# Antibody Fv variants against a molybdopterin synthase subunit

The target is the bacterial molybdopterin synthase sulfur carrier subunit.

Target sequence: MATIRIPSTMRTLTRNQADVVIPGATVREVLANLDASYPGIGSKLLDERGAVRRYVNVFLNEDDIRALSELDTPVQDSDRLTLIPAMAGG

Starting Fv, numbered sequentially along each chain: VH: QVQLQQSGPRLVRPSQTLSLTCAISGDSISKTTVVWSWIRQSPSRGLEWLGRTFYKSVWLNDYAVSVKSRITVNPDTSRNQFTLQLNSVTPEDTALYYCARIKFSLENSDYDTFYWGQGTLVTVSS VL: QSALTQPASVSGSPGQSITISCTGTSSEIGDHDYVSWYQQHPDKAPKVLLYEVSNRPSGVSSRFSGSKSGNTASLTISGLQAEDQADYHCSSLDSNGLQVFGGGTKLTVL

Predicted complex (target, then binder):
Amino acid sequence: MATIRIPSTMRTLTRNQADVVIPGATVREVLANLDASYPGIGSKLLDERGAVRRYVNVFLNEDDIRALSELDTPVQDSDRLTLIPAMAGG
Amino acid sequence: QVQLQQSGPRLVRPSQTLSLTCAISGDSISKTTVVWSWIRQSPSRGLEWLGRTFYKSVWLNDYAVSVKSRITVNPDTSRNQFTLQLNSVTPEDTALYYCARIKFSLENSDYDTFYWGQGTLVTVSS
Amino acid sequence: QSALTQPASVSGSPGQSITISCTGTSSEIGDHDYVSWYQQHPDKAPKVLLYEVSNRPSGVSSRFSGSKSGNTASLTISGLQAEDQADYHCSSLDSNGLQVFGGGTKLTVL
Repeated sequence: MATIRIPSTMRTLTRNQADVVIPGATVREVLANLDASYPGIGSKLLDERGAVRRYVNVFLNEDDIRALSELDTPVQDSDRLTLIPAMAGG
Repeated sequence: QVQLQQSGPRLVRPSQTLSLTCAISGDSISKTTVVWSWIRQSPSRGLEWLGRTFYKSVWLNDYAVSVKSRITVNPDTSRNQFTLQLNSVTPEDTALYYCARIKFSLENSDYDTFYWGQGTLVTVSS
Repeated sequence: QSALTQPASVSGSPGQSITISCTGTSSEIGDHDYVSWYQQHPDKAPKVLLYEVSNRPSGVSSRFSGSKSGNTASLTISGLQAEDQADYHCSSLDSNGLQVFGGGTKLTVL
């Protein structure tokens, strides 16, 4: 079970919860289970090939999964995922 | 307070490399919740995002397709600054160049601050 | 060329409301909410007015509001004031998730 921090712009899809607890052994599994529990959120996070959209950042604790094993990154029960929209420039 | 101070030449000749520096005070360039970007502005093209660098356990970069073959954005942690290098410039690279800092909050999963440098006008001409 | 389409200019009188449009593709505008608006006075850096379609950073007047319908985002300025005379830029993401800008709109307050 991992705790997932939901962006403010997506919280209507998670019944206005900022944090949700979702099972999974990898980031891929956690995001799939998140979409199963809250339909519609998966399409905002993943493209049609199943990769994380480039404008979305997924942090495992304080690390961007792009610097780890991406969707295959292992997830443990005490871990925290944070979903952040990525915008370049200001 | 965080401040971005830009420096670099005002005139660059065609085919040379344009190099600009953005020095940061009041914050660390290695902060994992910040993205460091370059944007330029010209009368003919308006605002144009060029690229970014950011630290997520390693340094990462993204570049605009239009310039990706010529651009490098480099962090310099020892001087707390980041640079833009644009190779093989032409007069179409004449623009006002901005560096920018975008901070976001992991707690809120939202943007916290948006800040741009003062701008550096670079002319590419013989 | 700019990826997003804005009118080149808009004008209004003090006290009126005006709206500036920003149109792109479904991947640029329609399918996500990562649309921003910037105000730029002459010889100044752009300043963010709105992010994520309609959110105002601290210090931005409630006279500035944003919305999105289909592939068009809109910035509305109510109670137009002389100080609103500036260039206005929209920004979003391209199909690769990288930032793109509109061509900009010059607002003249008459």

However plausible, the structures and binding effects described here are computed predictions, not measurements.

## CDR-H3 and the VL loops

Trial 1 makes VH S105H in the starting Fv, the first template. This variant seems, by prediction, to bind the target less strongly than the template. Neither Fv can be placed reliably on the target, so no contact explains the cost of the larger CDR-H3 side chain.

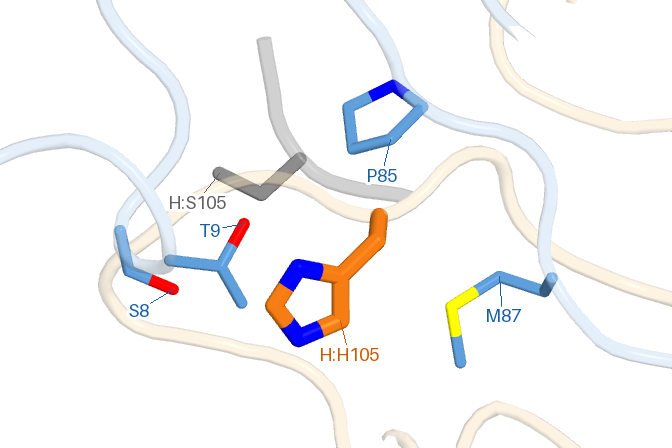
VH S105H, with the old binder overlaid on the new pose, the old side chain gray, the new one orange, and target S8, T9, P85 and M87 blue. Each close-up shows one of several predicted models, with close polar atoms joined by dashes; the description keeps to bonds found in a majority of the models.

Relative to the template, VL S36V+L93Y is predicted to disfavor complex formation. These CDR-L1 and CDR-L3 substitutions both add bulk, but the binding geometry remains uncertain and neither can be blamed individually.

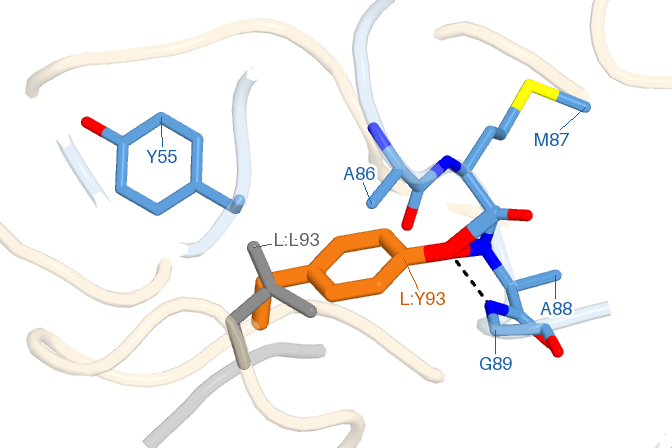
VL L93Y with target Y55, A86, M87, A88 and G89.

With VH N108Q in place, the modelled binder appears to underperform the template. This lengthens a CDR-H3 amide side chain by one methylene, and without a trustworthy pose the reason for the decline is unknown.

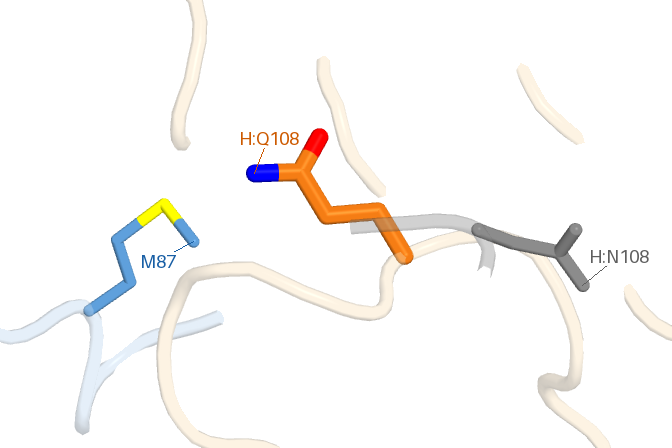
VH N108Q with target M87, the old binder overlaid on the new pose.

For the VL L93I variant, the predicted strength of binding persists. Isoleucine keeps the size and hydrophobicity of leucine, and the pose is still unresolved. The starting Fv remains the template.

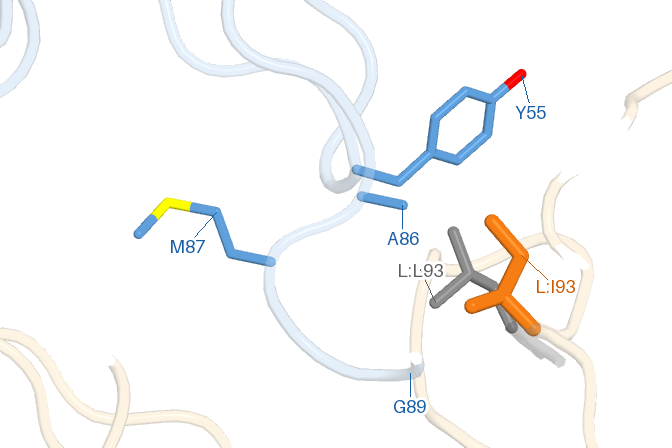
VL L93I with target Y55, A86, M87 and G89.

## CDR-H2 and target D64 and R66

Trial 5 makes VH F54Y+K56R, and this variant is predicted to bind far more strongly than the template. A credible pose now emerges. VH Y54 hydrogen bonds to target R66, which a phenylalanine side chain cannot do. VH R56 lies against target F59 and forms a salt bridge with target D64, despite the like charge of R66 nearby. Its flat guanidinium plausibly suits this aromatic and acidic patch, though the credit belongs to the pair. Both substitutions enter the template.

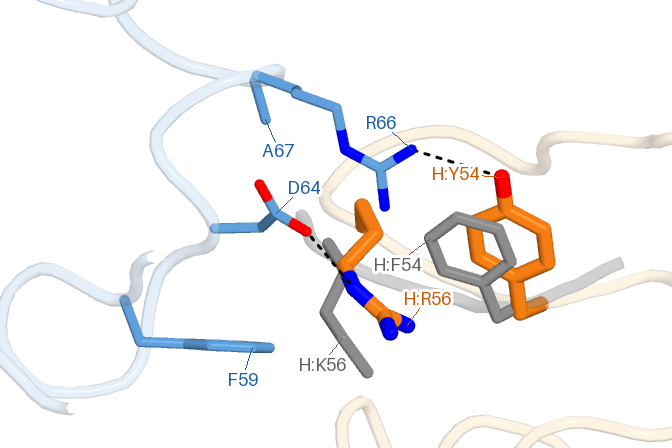
VH F54Y+K56R with target F59, D64, R66 and A67.

## The VH loops and the target's C-terminal tail

Compared with this template, VH D112R seems to favor complex formation in the prediction. The CDR-H3 aspartate has no lasting target contact, whereas arginine reaches the tail, hydrogen bonding to the backbone of target P85 and resting on M87. Its neighbors adjust too: VH L106 gains a backbone hydrogen bond to target R5 and VH D110 bonds to target S8, while VH Y111 gives up target I84, P85 and M87. The benefit may therefore involve the whole loop. VH R112 is carried forward.

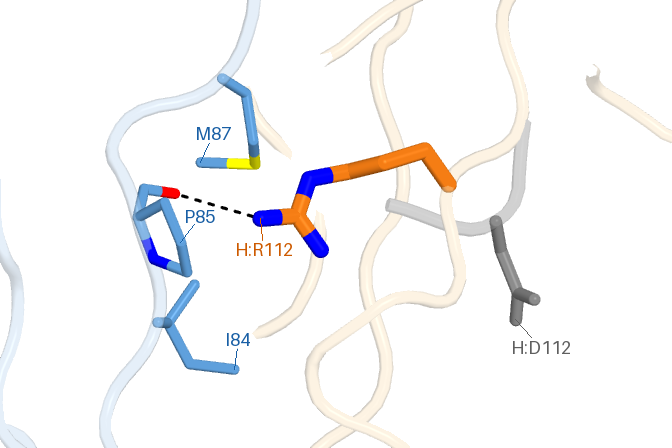
VH D112R with target I84, P85 and M87.

With VH R52H+D110M in place, the binder is expected to fall far short of the template. VH R52 originally touches the target's terminal G90 and hydrogen bonds to its backbone, while VH D110 bonds to target S8 and pairs with R11. The variant has no dependable pose. Histidine may be too short, and methionine cannot form the salt bridge, but their effects are not separated.

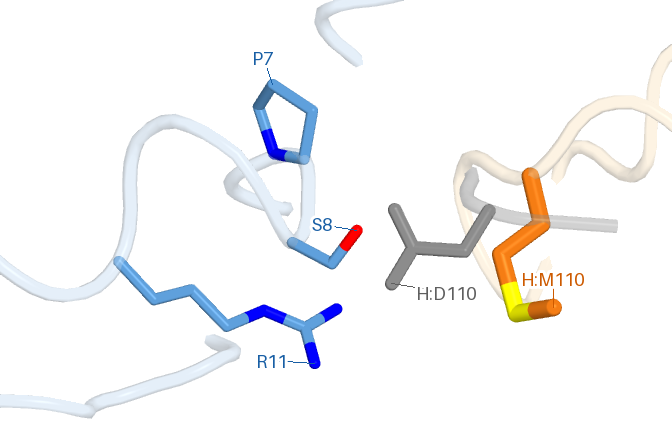
VH D110M with target P7, S8 and R11.

For VH T32I+R112G, the computed strength of binding shrinks sharply. In CDR-H1, VH I32 packs against target E62, which threonine only grazes, and VL L93 gains contact with target Y55. However, VH G112 loses arginine's hold on target P85 and M87. VH I102 also leaves target M87, VH L106 loses its bond to target R5, and VH D110 its salt bridge to target R11. Glycine may loosen CDR-H3, although a cost from VH I32 cannot be excluded.

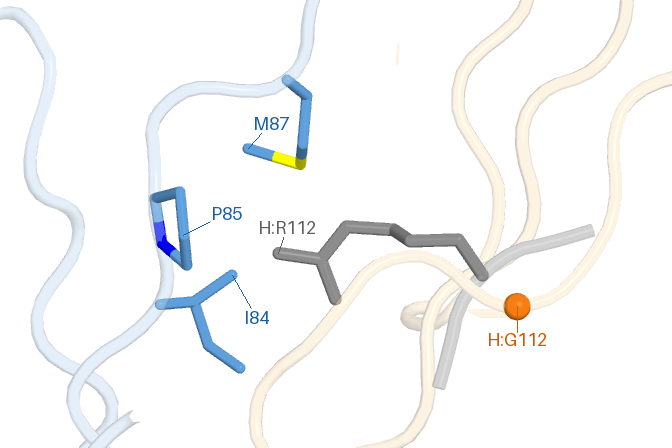
VH R112G with target I84, P85 and M87.

The VH I102P+VL E52D variant seems, as modelled, to bind far less strongly than the template. In the template, VH I102 sits against target M87 and G89, and VL E52 against target T9. The variant cannot be placed with confidence. Proline could distort the base of CDR-H3, and the shorter aspartate in CDR-L2 could fail to reach its partner.

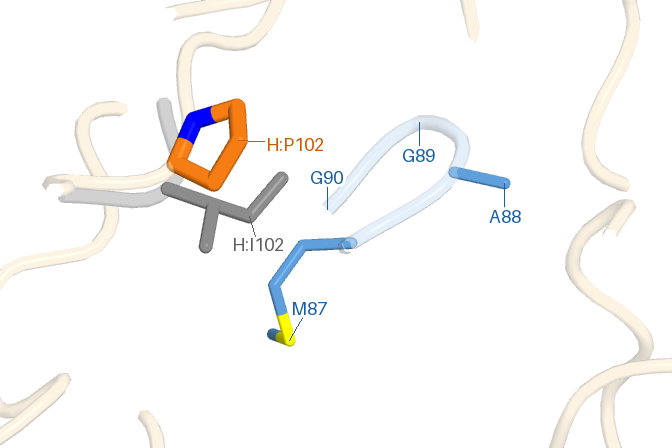
VH I102P with target M87, A88, G89 and G90.

## The target's strands and flanking loops

Relative to the template, VH S109V+VL Y34L is predicted to favor complex formation. VH S109 touches only target P7, while valine also covers R5, T82 and I84, suggesting that a branched nonpolar group fills this surface better. VL L34 keeps tyrosine's contacts with target Y55 and P85. Elsewhere, VL N55 gains a hydrogen bond to target S8, while packing is lost between VH F104 and target M87 and between VL Q99 and target G89. The contacts point toward valine without isolating it, and both substitutions join the template.

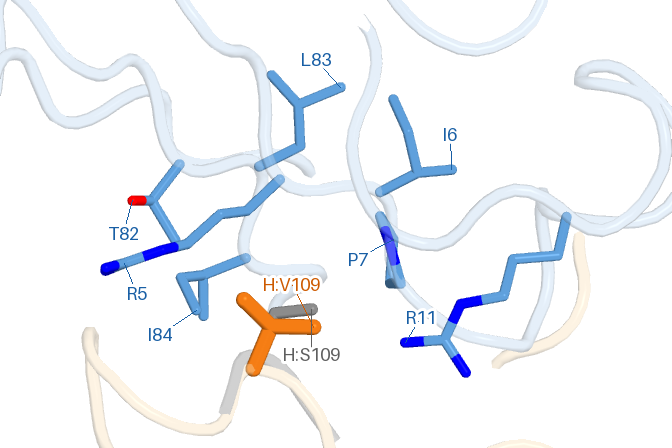
VH S109V with target R5, P7, T82 and I84.

With VH L60K+VL L34M in place, the binder appears to match the template in predicted binding. VH L60 merely brushes target R66, and lysine finds no stable partner. VL M34 meets target Y55 and P85 just as leucine does. VH Y54 loses its hydrogen bond to target R66, perhaps offset by VH R56 no longer lying near that charge and by VH R112 regaining its bond to the backbone of target P85. The template is unchanged.

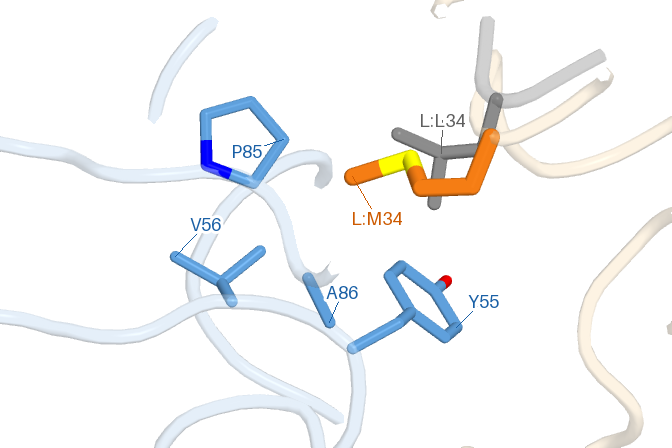
VL L34M with target Y55, V56, P85 and A86.

For VH F104Y, the predicted strength of binding drops steeply. Phenylalanine lies against target F59 and I84, but tyrosine retains only I84. VH L106 also loses target I84 and VL N55 its bond to target S8. New contacts, including a salt bridge from VH D62 to target R54, do not compensate. Since only a hydroxyl is added, this hydrophobic site probably lacks the room or a polar partner for it.

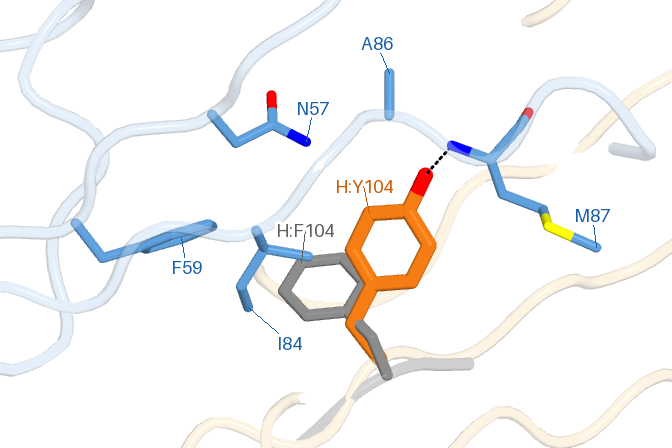
VH F104Y with target N57, F59, I84 and M87.

The VH E107R+V109T variant is computed to bind less strongly than the template. VH E107 forms a salt bridge with target R5, albeit close to target E62, and arginine replaces that bridge with a like-charge encounter. VH T109 keeps target P7 and I84 but lets go of R5 and T82. Charge reversal and a more polar stand-in for valine may both contribute.

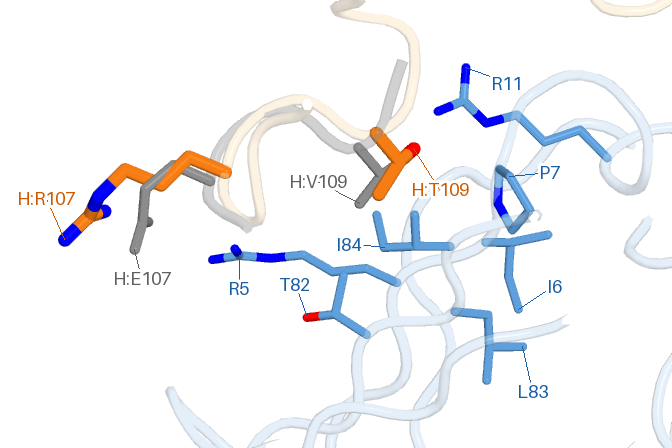
VH E107R+V109T with target R5, P7, T82 and I84.

Against the template, VH L106N+VL L93I is predicted to strongly disfavor complex formation. VH L106 nestles among target F59, E62, T82 and I84, with its backbone bonded to R5, while VL L93 touches target A86 and M87. No reliable pose remains after the change. Polar asparagine on a largely hydrophobic patch is the likelier cause, since VL L93I alone is neutral in trial 4, though on a different template.

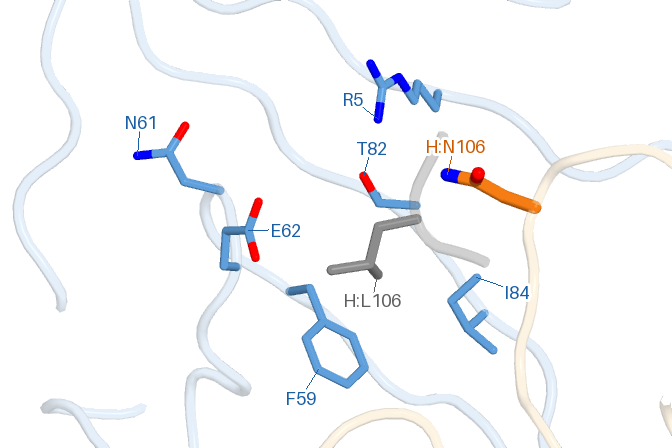
VH L106N, overlaid on the template's pose, with target R5, F59, E62, T82 and I84.

With VH R56N+R112W in place, the modelled binder underperforms the template by a wide margin. VH N56 still touches target D64 but loses the salt bridge and the contact with target F59. VH W112 keeps target M87 and adds I84, yet VL H32, E52 and N55 lose contacts with target Y55, P85 and S8, respectively. The missing charge pair, or a bulky indole displacing VL, could account for the result.

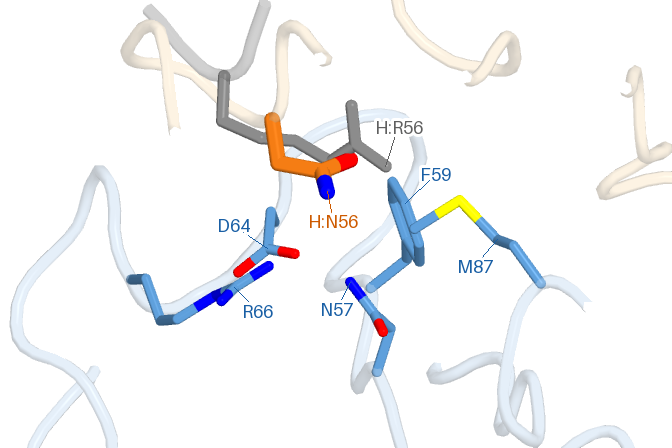
VH R56N with target N57, F59, D64 and R66.

## The whole interface

The best design carries VH F54Y+K56R+S109V+D112R and VL Y34L, and its predicted binding is far stronger than that of the starting Fv.

Final Fv: VH: QVQLQQSGPRLVRPSQTLSLTCAISGDSISKTTVVWSWIRQSPSRGLEWLGRTYYRSVWLNDYAVSVKSRITVNPDTSRNQFTLQLNSVTPEDTALYYCARIKFSLENVDYRTFYWGQGTLVTVSS VL: QSALTQPASVSGSPGQSITISCTGTSSEIGDHDLVSWYQQHPDKAPKVLLYEVSNRPSGVSSRFSGSKSGNTASLTISGLQAEDQADYHCSSLDSNGLQVFGGGTKLTVL

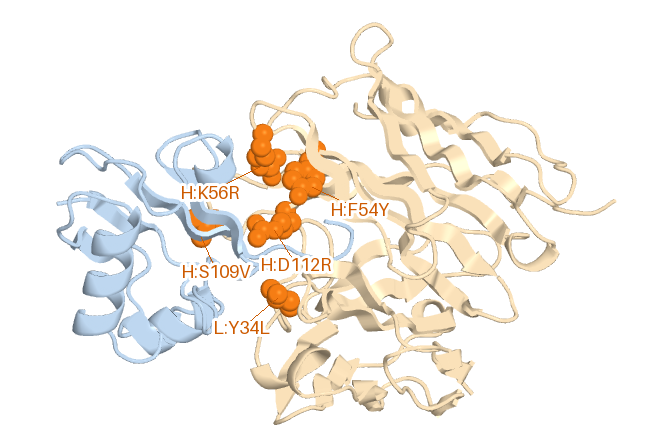
The final complex, with the target pale blue, the binder pale orange, and side chains that differ from the start as orange spheres.

The predictions favor a hydrophobic CDR-H3 face, with VH F104, L106 and V109 covering the target surface formed by P7, F59, T82 and I84. Complementary charges surround it: VH R56 with target D64, VH E107 with target R5, and VH D110 with target R11. VH Y54 adds a hydrogen bond to target R66, though that bond appears dispensable.

Along the target's tail, they favor arginine over aspartate at VH 112, nonpolar VH I102 and VL L93 against target M87, and VH R52 at target G90. Leucine or methionine at VL 34 suits target Y55 and P85, and VH 60 appears tolerant.

The clearest thing to avoid is an added hydroxyl on VH F104. VH S105H and N108Q are also disfavored, at least in the starting Fv. On the less direct evidence of paired substitutions, the predictions discourage polar side chains at VH 106 and 109, removing or reversing the salt-bridging charges, proline at VH 102, and glycine or tryptophan at VH 112.